Engineer: The target is the cAMP-activated global transcriptional regulator CRP from Anaerococcus.

Target sequence: MNLRQIPIFKNLSEKDLKILEEKIKIEEKIYEKGSYIFNQGEIKEDLYFLIEGSILVAKFDANGKRSIIQTFNQKAIFGEVYAYLKEPYDFSAYVQKKSKLIVIKEFRKLINETMPKSFLINYIDLISKKCLVLSQKNQITNQFTLRQKIGNYLLIEENDGKIILDQTREELADFLATTRPSLSRELSNMADENIIKIKGREIYILDMDLLKNLL

Starting minibinder: MSREEFEKELRRLLRFVKKAYTLMFSIDDDDDGSNERPRAAIARLLSFFFAFLRRLRRRLRRR

Modelled complex:
């Protein structure tokens, strides 16, 4: 099996990959339409990688009503949080059509016991990317004021109180679901209030506590 | 960073991610404003969490 097809192994050195190959418990598995990879309430120690197929992630309420959370229709890793925590799933994973997965068993043990440093960094990066997607969805679907959206973005992106903007004002406005004029006006207001200082593409957080209080 | 310390920090990190997912799953899609409190809680969790993740990643690389 080619481990490099799974993103968390893609950029590992040959040495690090051999260490993992000697310890990893891994299989390819085919799931038929209508089956469940896991049910709500189950504890699973497996990390899952969808190669092809379609997986519906859903939550059931106390009355049995299904709420669809998301669908995986292309290559995706899932279960990465619950496999490590070994806590009951808050949702189910239903197979919408015949699907081929790679299943990494005993994932917490693999993380805790065998780790080249590069693999641990890749796992942290996976978690970071998943959190970024969740943050973007939360900002788009909520009713936060523009100042709160800016404040949250700055707190996410800062490094020692400094943000280097890689985006134009228009691109950032699109990301925050606002207009360029409104974004520019609010940034100026925050600067006038001594919350931030703006120097070209650089933004400095002048008062971290004030910024955190926006949220 | 010791392996014991890494495991402790990782568990803390993942519990916050799980909590953020659980709150997000309670979001009503009807856009009636009833979702303001959970979304604010999610935003606060994730903002502190990204700072924590970035620090953890740096500490792993420097050793």
């Amino acid at each position: 099996m080619n481990l490099r097809q799974i993103p968390i192994f893609k950029n590992l050195s040959e040495k690090d990959l051999k260490i993992l190959e000697e310890k990893i418990k891994i299989e390819e598995k085919i799931y038929e339409k209508g089956s469940y990879i896991f049910n709500q309430g189950e504890i699973k120690e497996d990390l899952y990688f969808l190669i092809e197929g379609s997986i519906l992630v859903a939550k059931f309420d106390a009355n049995g009503k299904r709420s669809i959370i998301q669908t995986f229709n292309q290559k995706a890793i899932f279960g990465e949080v619950y496999a490590y925590l070994k806590e009951p799933y808050d949702f189910s994973a239903y197979v919408q059509k015949k699907s081929k997965l790679i299943v990494i068993k005993e994932f917490r043990k693999l993380i805790n016991e065998t780790m080249p440093k590069s693999f641990l960094i890749n796992y942290i990066d996976l978690i970071s990317k998943k959190c970024l997607v969740l943050s973007q969805k939360n900002q788009i679907t909520n009713q936060f004021t523009l100042r709160q959206k800016i404040g949250n973005y700055l707190l996410i992106e800062e490094n020692d109180g400094k943000i280097i903007l890689d985006q134009t004002r228009e691109e950032l406005a699109d990301f925050l679901a606002t207009t360029r004029p409104s974004l520019s006006r609010e940034l100026s207001n925050m600067a006038d209030e001594n919350i931030i200082k703006i120097k070209g593409r650089e933004i400095y957080i002048l008062d971290m506590d004030l910024l955190k209080n926006l949220l | 960073m010791s392996r014991e310390e890494f495991e402790k920090e990782l568990r803390r990190l993942l519990r916050f991610v799980k909590k953020a997912y659980t709150l997000m799953f309670s979001i009503d899609d009807d856009d009636d404003g009833s979702n303001e409190r959970p979304r604010a809680a999610i935003a606060r969790l994730l903002s502190f969490f990204f700072a924590f993740l970035r620090r953890l990643r740096r500490r792993l690389r420097r050793r």

Analyst: Every structure and outcome here is computed, with no binding measured in the lab.

Engineer: The first mutant carries L10V, L14V, R44E and F48Y. In the binder's first helix, L10 touches target Y84 and Y123, and L14 touches target V81, Y84, L85 and I127. In its second, R44 and F48 make little contact. Is predicted binding better or worse?

Analyst: Far worse, with no reliable placement on the target. Valines may be too short for this hydrophobic patch, though any of the changes could contribute.

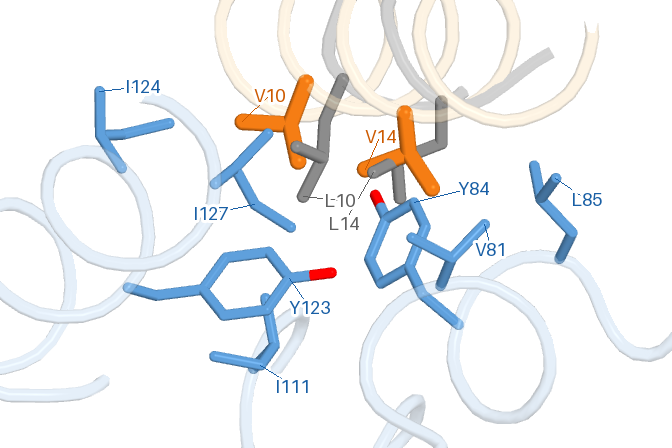
Binder changes L10V and L14V near target Y84, L85 and Y123, with old side chains gray, new ones orange and target residues blue. In every panel, a dashed line is a polar contact in that particular model; some don't hold up in repeat predictions, and the text doesn't count them.

Engineer: In the second helix, L53 meets target I124 and S128, and L60 meets target I121. True or false: L53V with L60I costs predicted binding.

Analyst: False; it gains, and becomes the incumbent. V53 keeps only I124, while I60 adds target K117. Isoleucine may fit there more snugly, but neither change is tested alone.

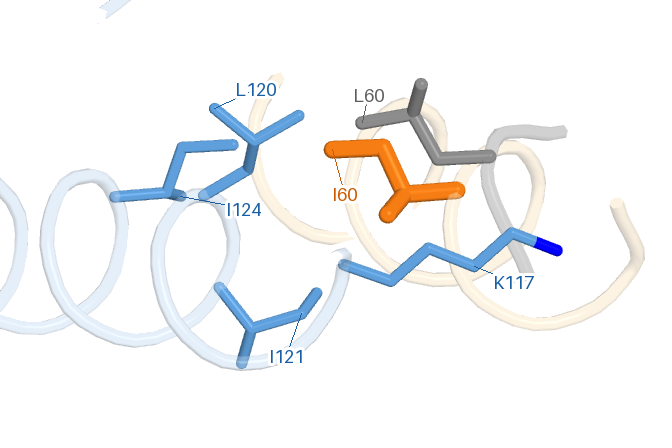
L60I beside target K117 and I121.

Engineer: Binder Y21 rests on target L134. Would Y21K outcompete the incumbent?

Analyst: No, it is predicted to lose badly, with no dependable complex. A charged, flexible lysine probably cannot replace a ring against leucine.

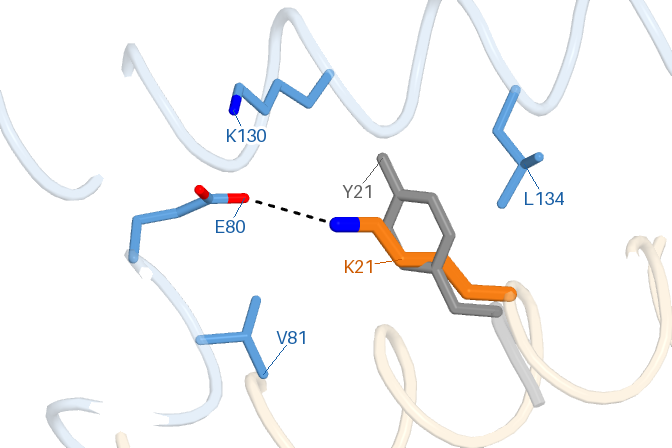
Y21K near target K130 and L134.

Engineer: Next come L14H, K18Y, F49L and R54E. L14 fills its hydrophobic patch, K18 pairs with target E87, F49 covers target I127, S128 and C131, and R54 pairs with target E157 and D166. True or false: predicted affinity rises.

Analyst: False; it stays about level, so the incumbent stands. H14 hydrogen-bonds to target Y123, and Y18 lies against target V81, Y82, L85 and E87. These gains may offset the lost salt bridges and L49's reduced contact.

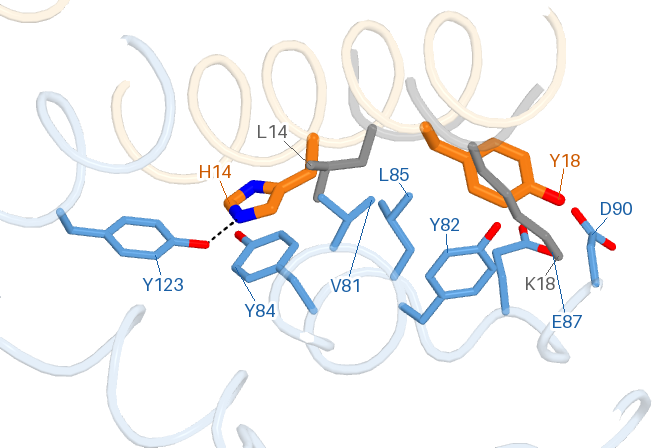
L14H and K18Y around target Y82, L85, E87 and Y123.

Engineer: Binder R58 forms a salt bridge with target D166, and I60 touches target K117 and I121. Do R58N and I60V leave binding better or worse?

Analyst: Worse, by prediction. N58 has no lasting contact, V60 loses K117, and binder V53 and R57 slip off target I124. Thinner packing along this helix may be responsible.

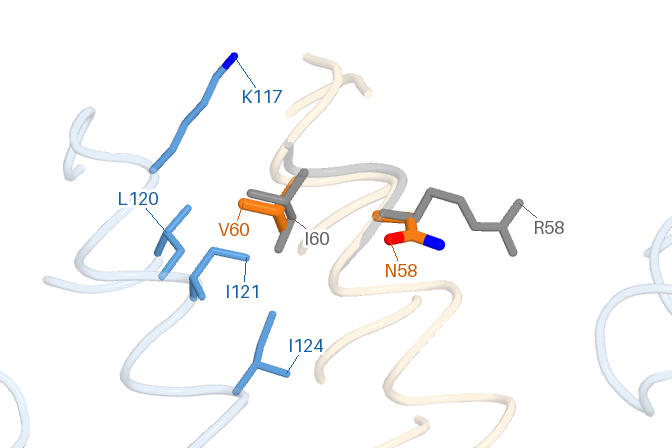
I60V and R58N, with target K117, I121 and I124.

Engineer: Take E7F, F49P, F50Y and R57K. E7 touches target N112, F49 covers target I127, S128 and C131, F50 meets target C131, L132 and F175, and R57 pairs with target D125. True or false: predicted binding suffers.

Analyst: True. F7 adds target I111 and K57 keeps the salt bridge, but P49 retains only C131 and Y50 only F175. Proline may also distort the helix, though the blame cannot be separated.

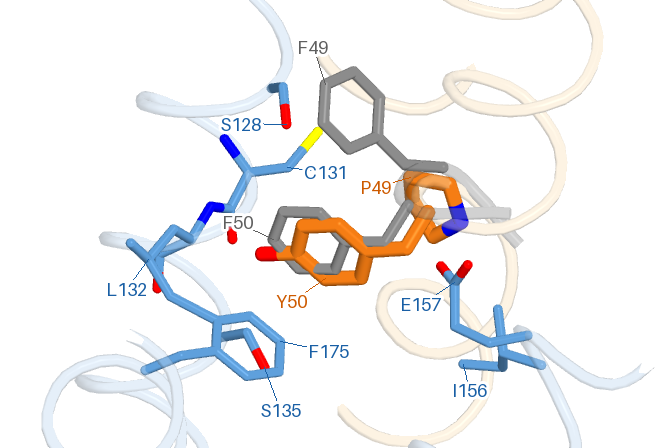
F49P and F50Y near target C131, L132 and F175.

Engineer: Would R58M alone, replacing the arginine paired with target D166, outcompete the incumbent?

Analyst: Plausibly not; they look evenly matched in the prediction, and the incumbent stays. M58 only grazes target E171, so that salt bridge seems dispensable.

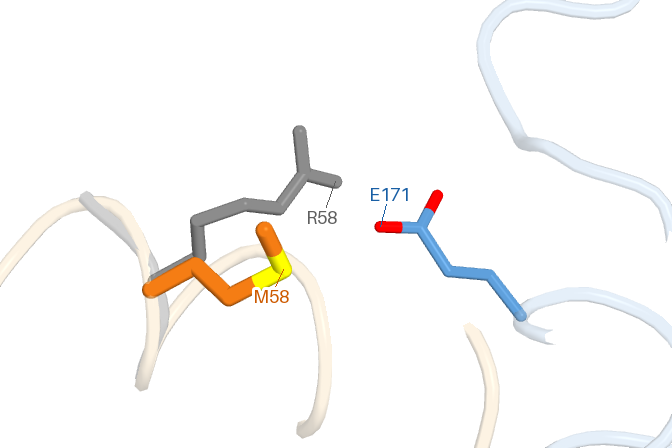
R58M near target E171.

Engineer: Now R58M comes with L10V, shortening the leucine against target Y84 and Y123. True or false: predicted affinity rises.

Analyst: False; it falls. V10 keeps Y84 but loses Y123. Since R58M alone is neutral, the valine's shorter reach is the likely cause.

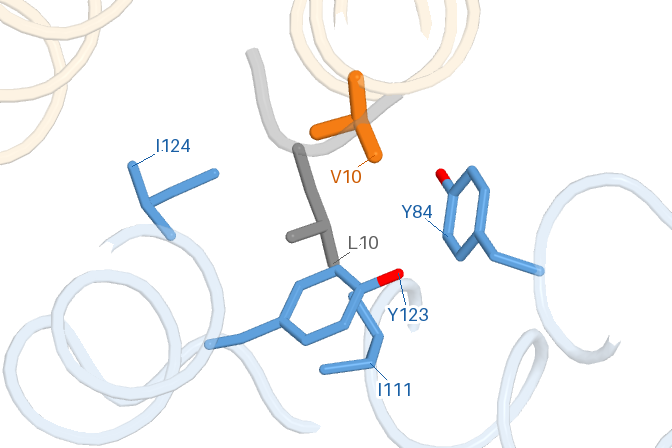
L10V beside target Y84 and Y123.

Engineer: Consider R3M, A20K, L56V and R58E. R3 hydrogen-bonds to target N112's backbone, A20 brushes target L134, L56 touches target I124, and R58 pairs with target D166. Better or worse?

Analyst: Predicted to be much worse, with no trustworthy binding arrangement. K20 might crowd L134 and E58 might repel D166, but no single cause can be established.

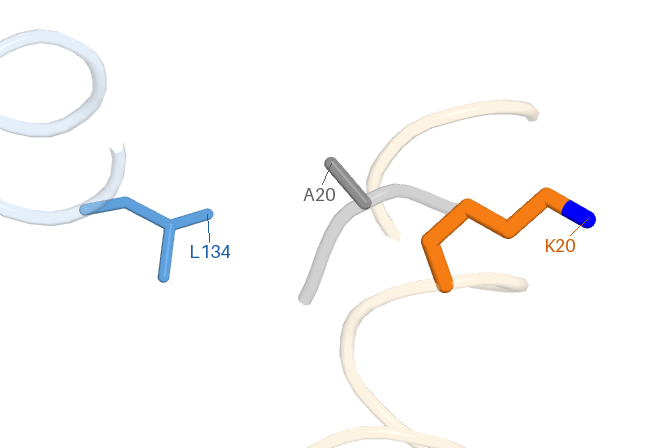
A20K beside target L134.

Engineer: Binder F49 lies across target I127, S128 and C131. True or false: F49Y costs predicted binding.

Analyst: False; it gains, and this mutant takes over as incumbent. Y49 keeps those contacts and hydrogen-bonds to S128's side chain and backbone. The hydroxyl apparently finds polar partners without sacrificing the ring's packing.

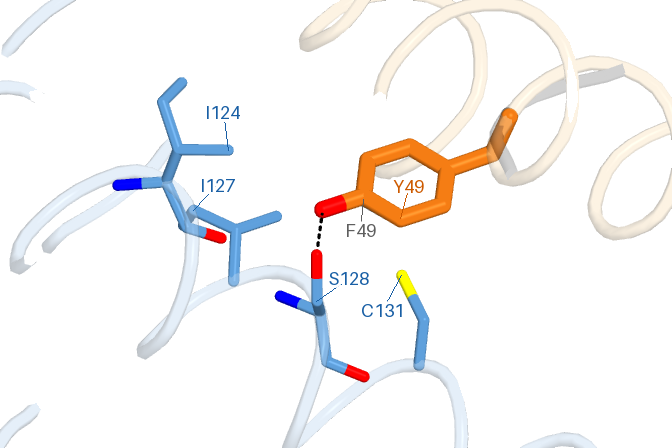
F49Y with target I127, S128 and C131.

Engineer: Would D29L, A51R, V53R and L56F together outcompete it? Loop residue D29 and helical A51 have no regular target contact, while V53 skims target I124 and S128, and L56 skims I124.

Analyst: Yes, the prediction favors this mutant, and all four changes carry forward. R53 and F56 both pack against I124, and R53 pairs with target E157. L29 and R51 still make no lasting contact, so the fuller packing and salt bridge are plausible, though unproven, explanations.

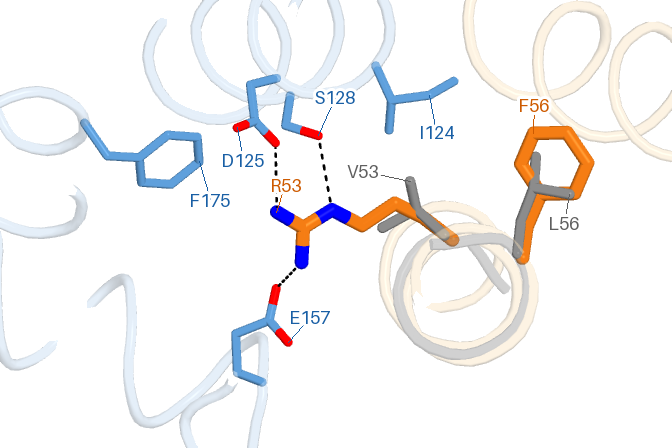
V53R and L56F near target I124 and E157.

Engineer: Binder F50 now nestles among target S128, C131, L132 and I156. True or false: F50Y alone boosts predicted affinity.

Analyst: False; it drops sharply, leaving no convincing complex. This largely nonpolar site may lack room or a partner for the hydroxyl, which also fits the earlier mutant containing Y50.

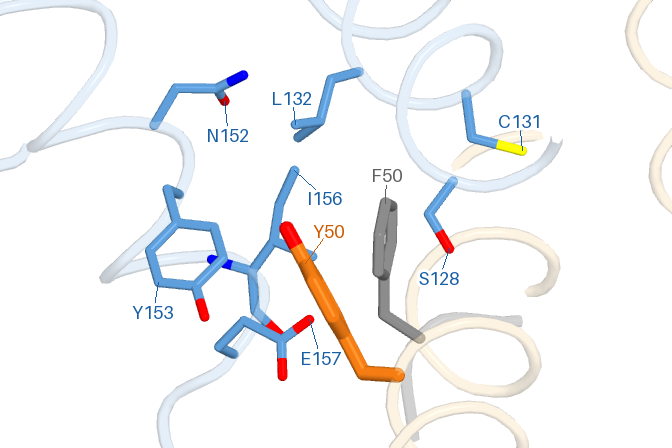
F50Y among target S128, C131, L132 and I156.

Engineer: Binder F6 touches target I111 and L120. Binder R11 touches target Y84 and L85, near the like charge of target R108. Are F6V and R11V together better or worse?

Analyst: Worse, as modelled. V6 touches target M115 instead, and V11 keeps only L85. The lost packing probably outweighs any relief of charge repulsion.

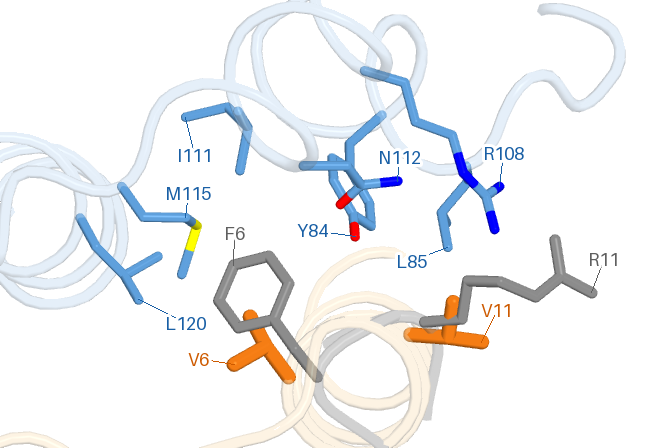
F6V and R11V near target L85, R108, I111 and L120.

Engineer: Next are F6Q, R39G, L46D and F56H. F6 touches target I111 and L120, R39 hydrogen-bonds to target N138, L46 meets target C131, L134 and S135, and F56 covers target I124. True or false: predicted binding suffers.

Analyst: True, severely, and no credible placement remains. Burying aspartate at 46 is probably costly, but the other changes could also undermine packing or the helix.

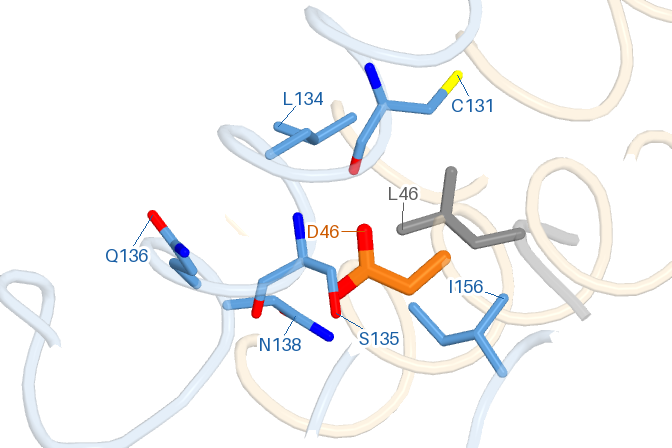
L46D near target C131, L134 and S135.

Engineer: Would Y21F, changing the binder ring on target L134, outcompete the incumbent?

Analyst: Plausibly not; predicted binding is about equal, so it is not kept. F21 holds L134 and adds target K130. Set beside Y21K, this suggests the ring matters and its hydroxyl does not.

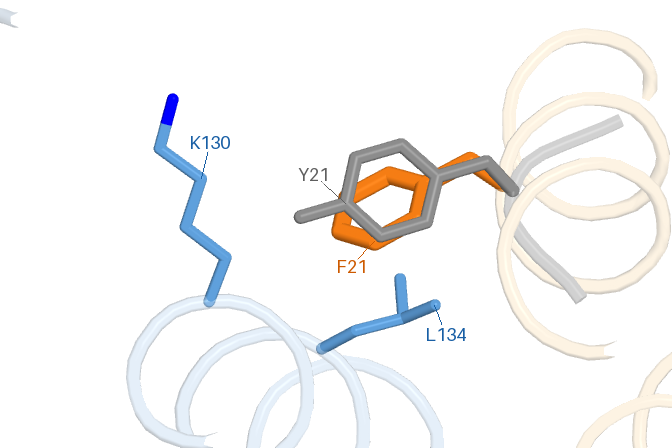
Y21F beside target K130 and L134.

Engineer: Which design comes out best, and what does this target want?

Analyst: The best carries D29L, F49Y, A51R, L53R, L56F and L60I, and is predicted to bind far better than the start.

Final sequence: MSREEFEKELRRLLRFVKKAYTLMFSIDLDDDGSNERPRAAIARLLSFYFRFRRRFRRRIRRR

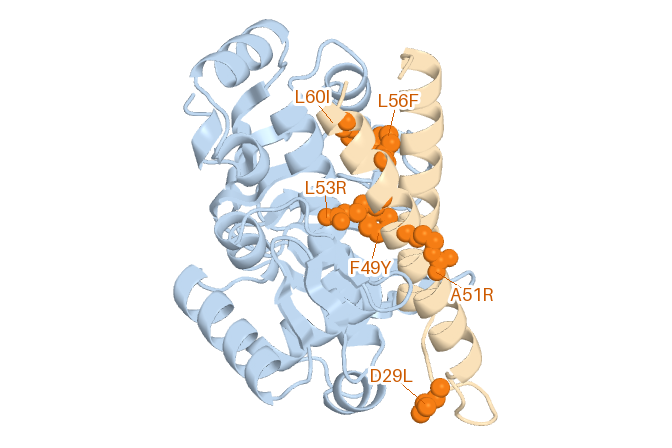
The final complex, with the target pale blue, the binder pale orange and side chains changed from the start as orange spheres.

Analyst: The predictions favor two helices with substantial hydrophobic side chains facing the target. The clearest preferences are binder L10 reaching target Y84 and Y123, an aromatic ring at 21 on target L134, Y49 hydrogen-bonding to target S128, and F50 against target L132 and I156.

Grouped changes give weaker support for binder F6, L46, F56 and I60 as packing residues, and for R53 pairing with target E157. Binder L14 packs broadly, though histidine is tolerated there alongside other changes, and position 58 can do without its salt bridge.

The predictions argue against lysine at 21, tyrosine at 50 and valine at 10 and, more tentatively, against proline within a helix or charge buried in the hydrophobic face.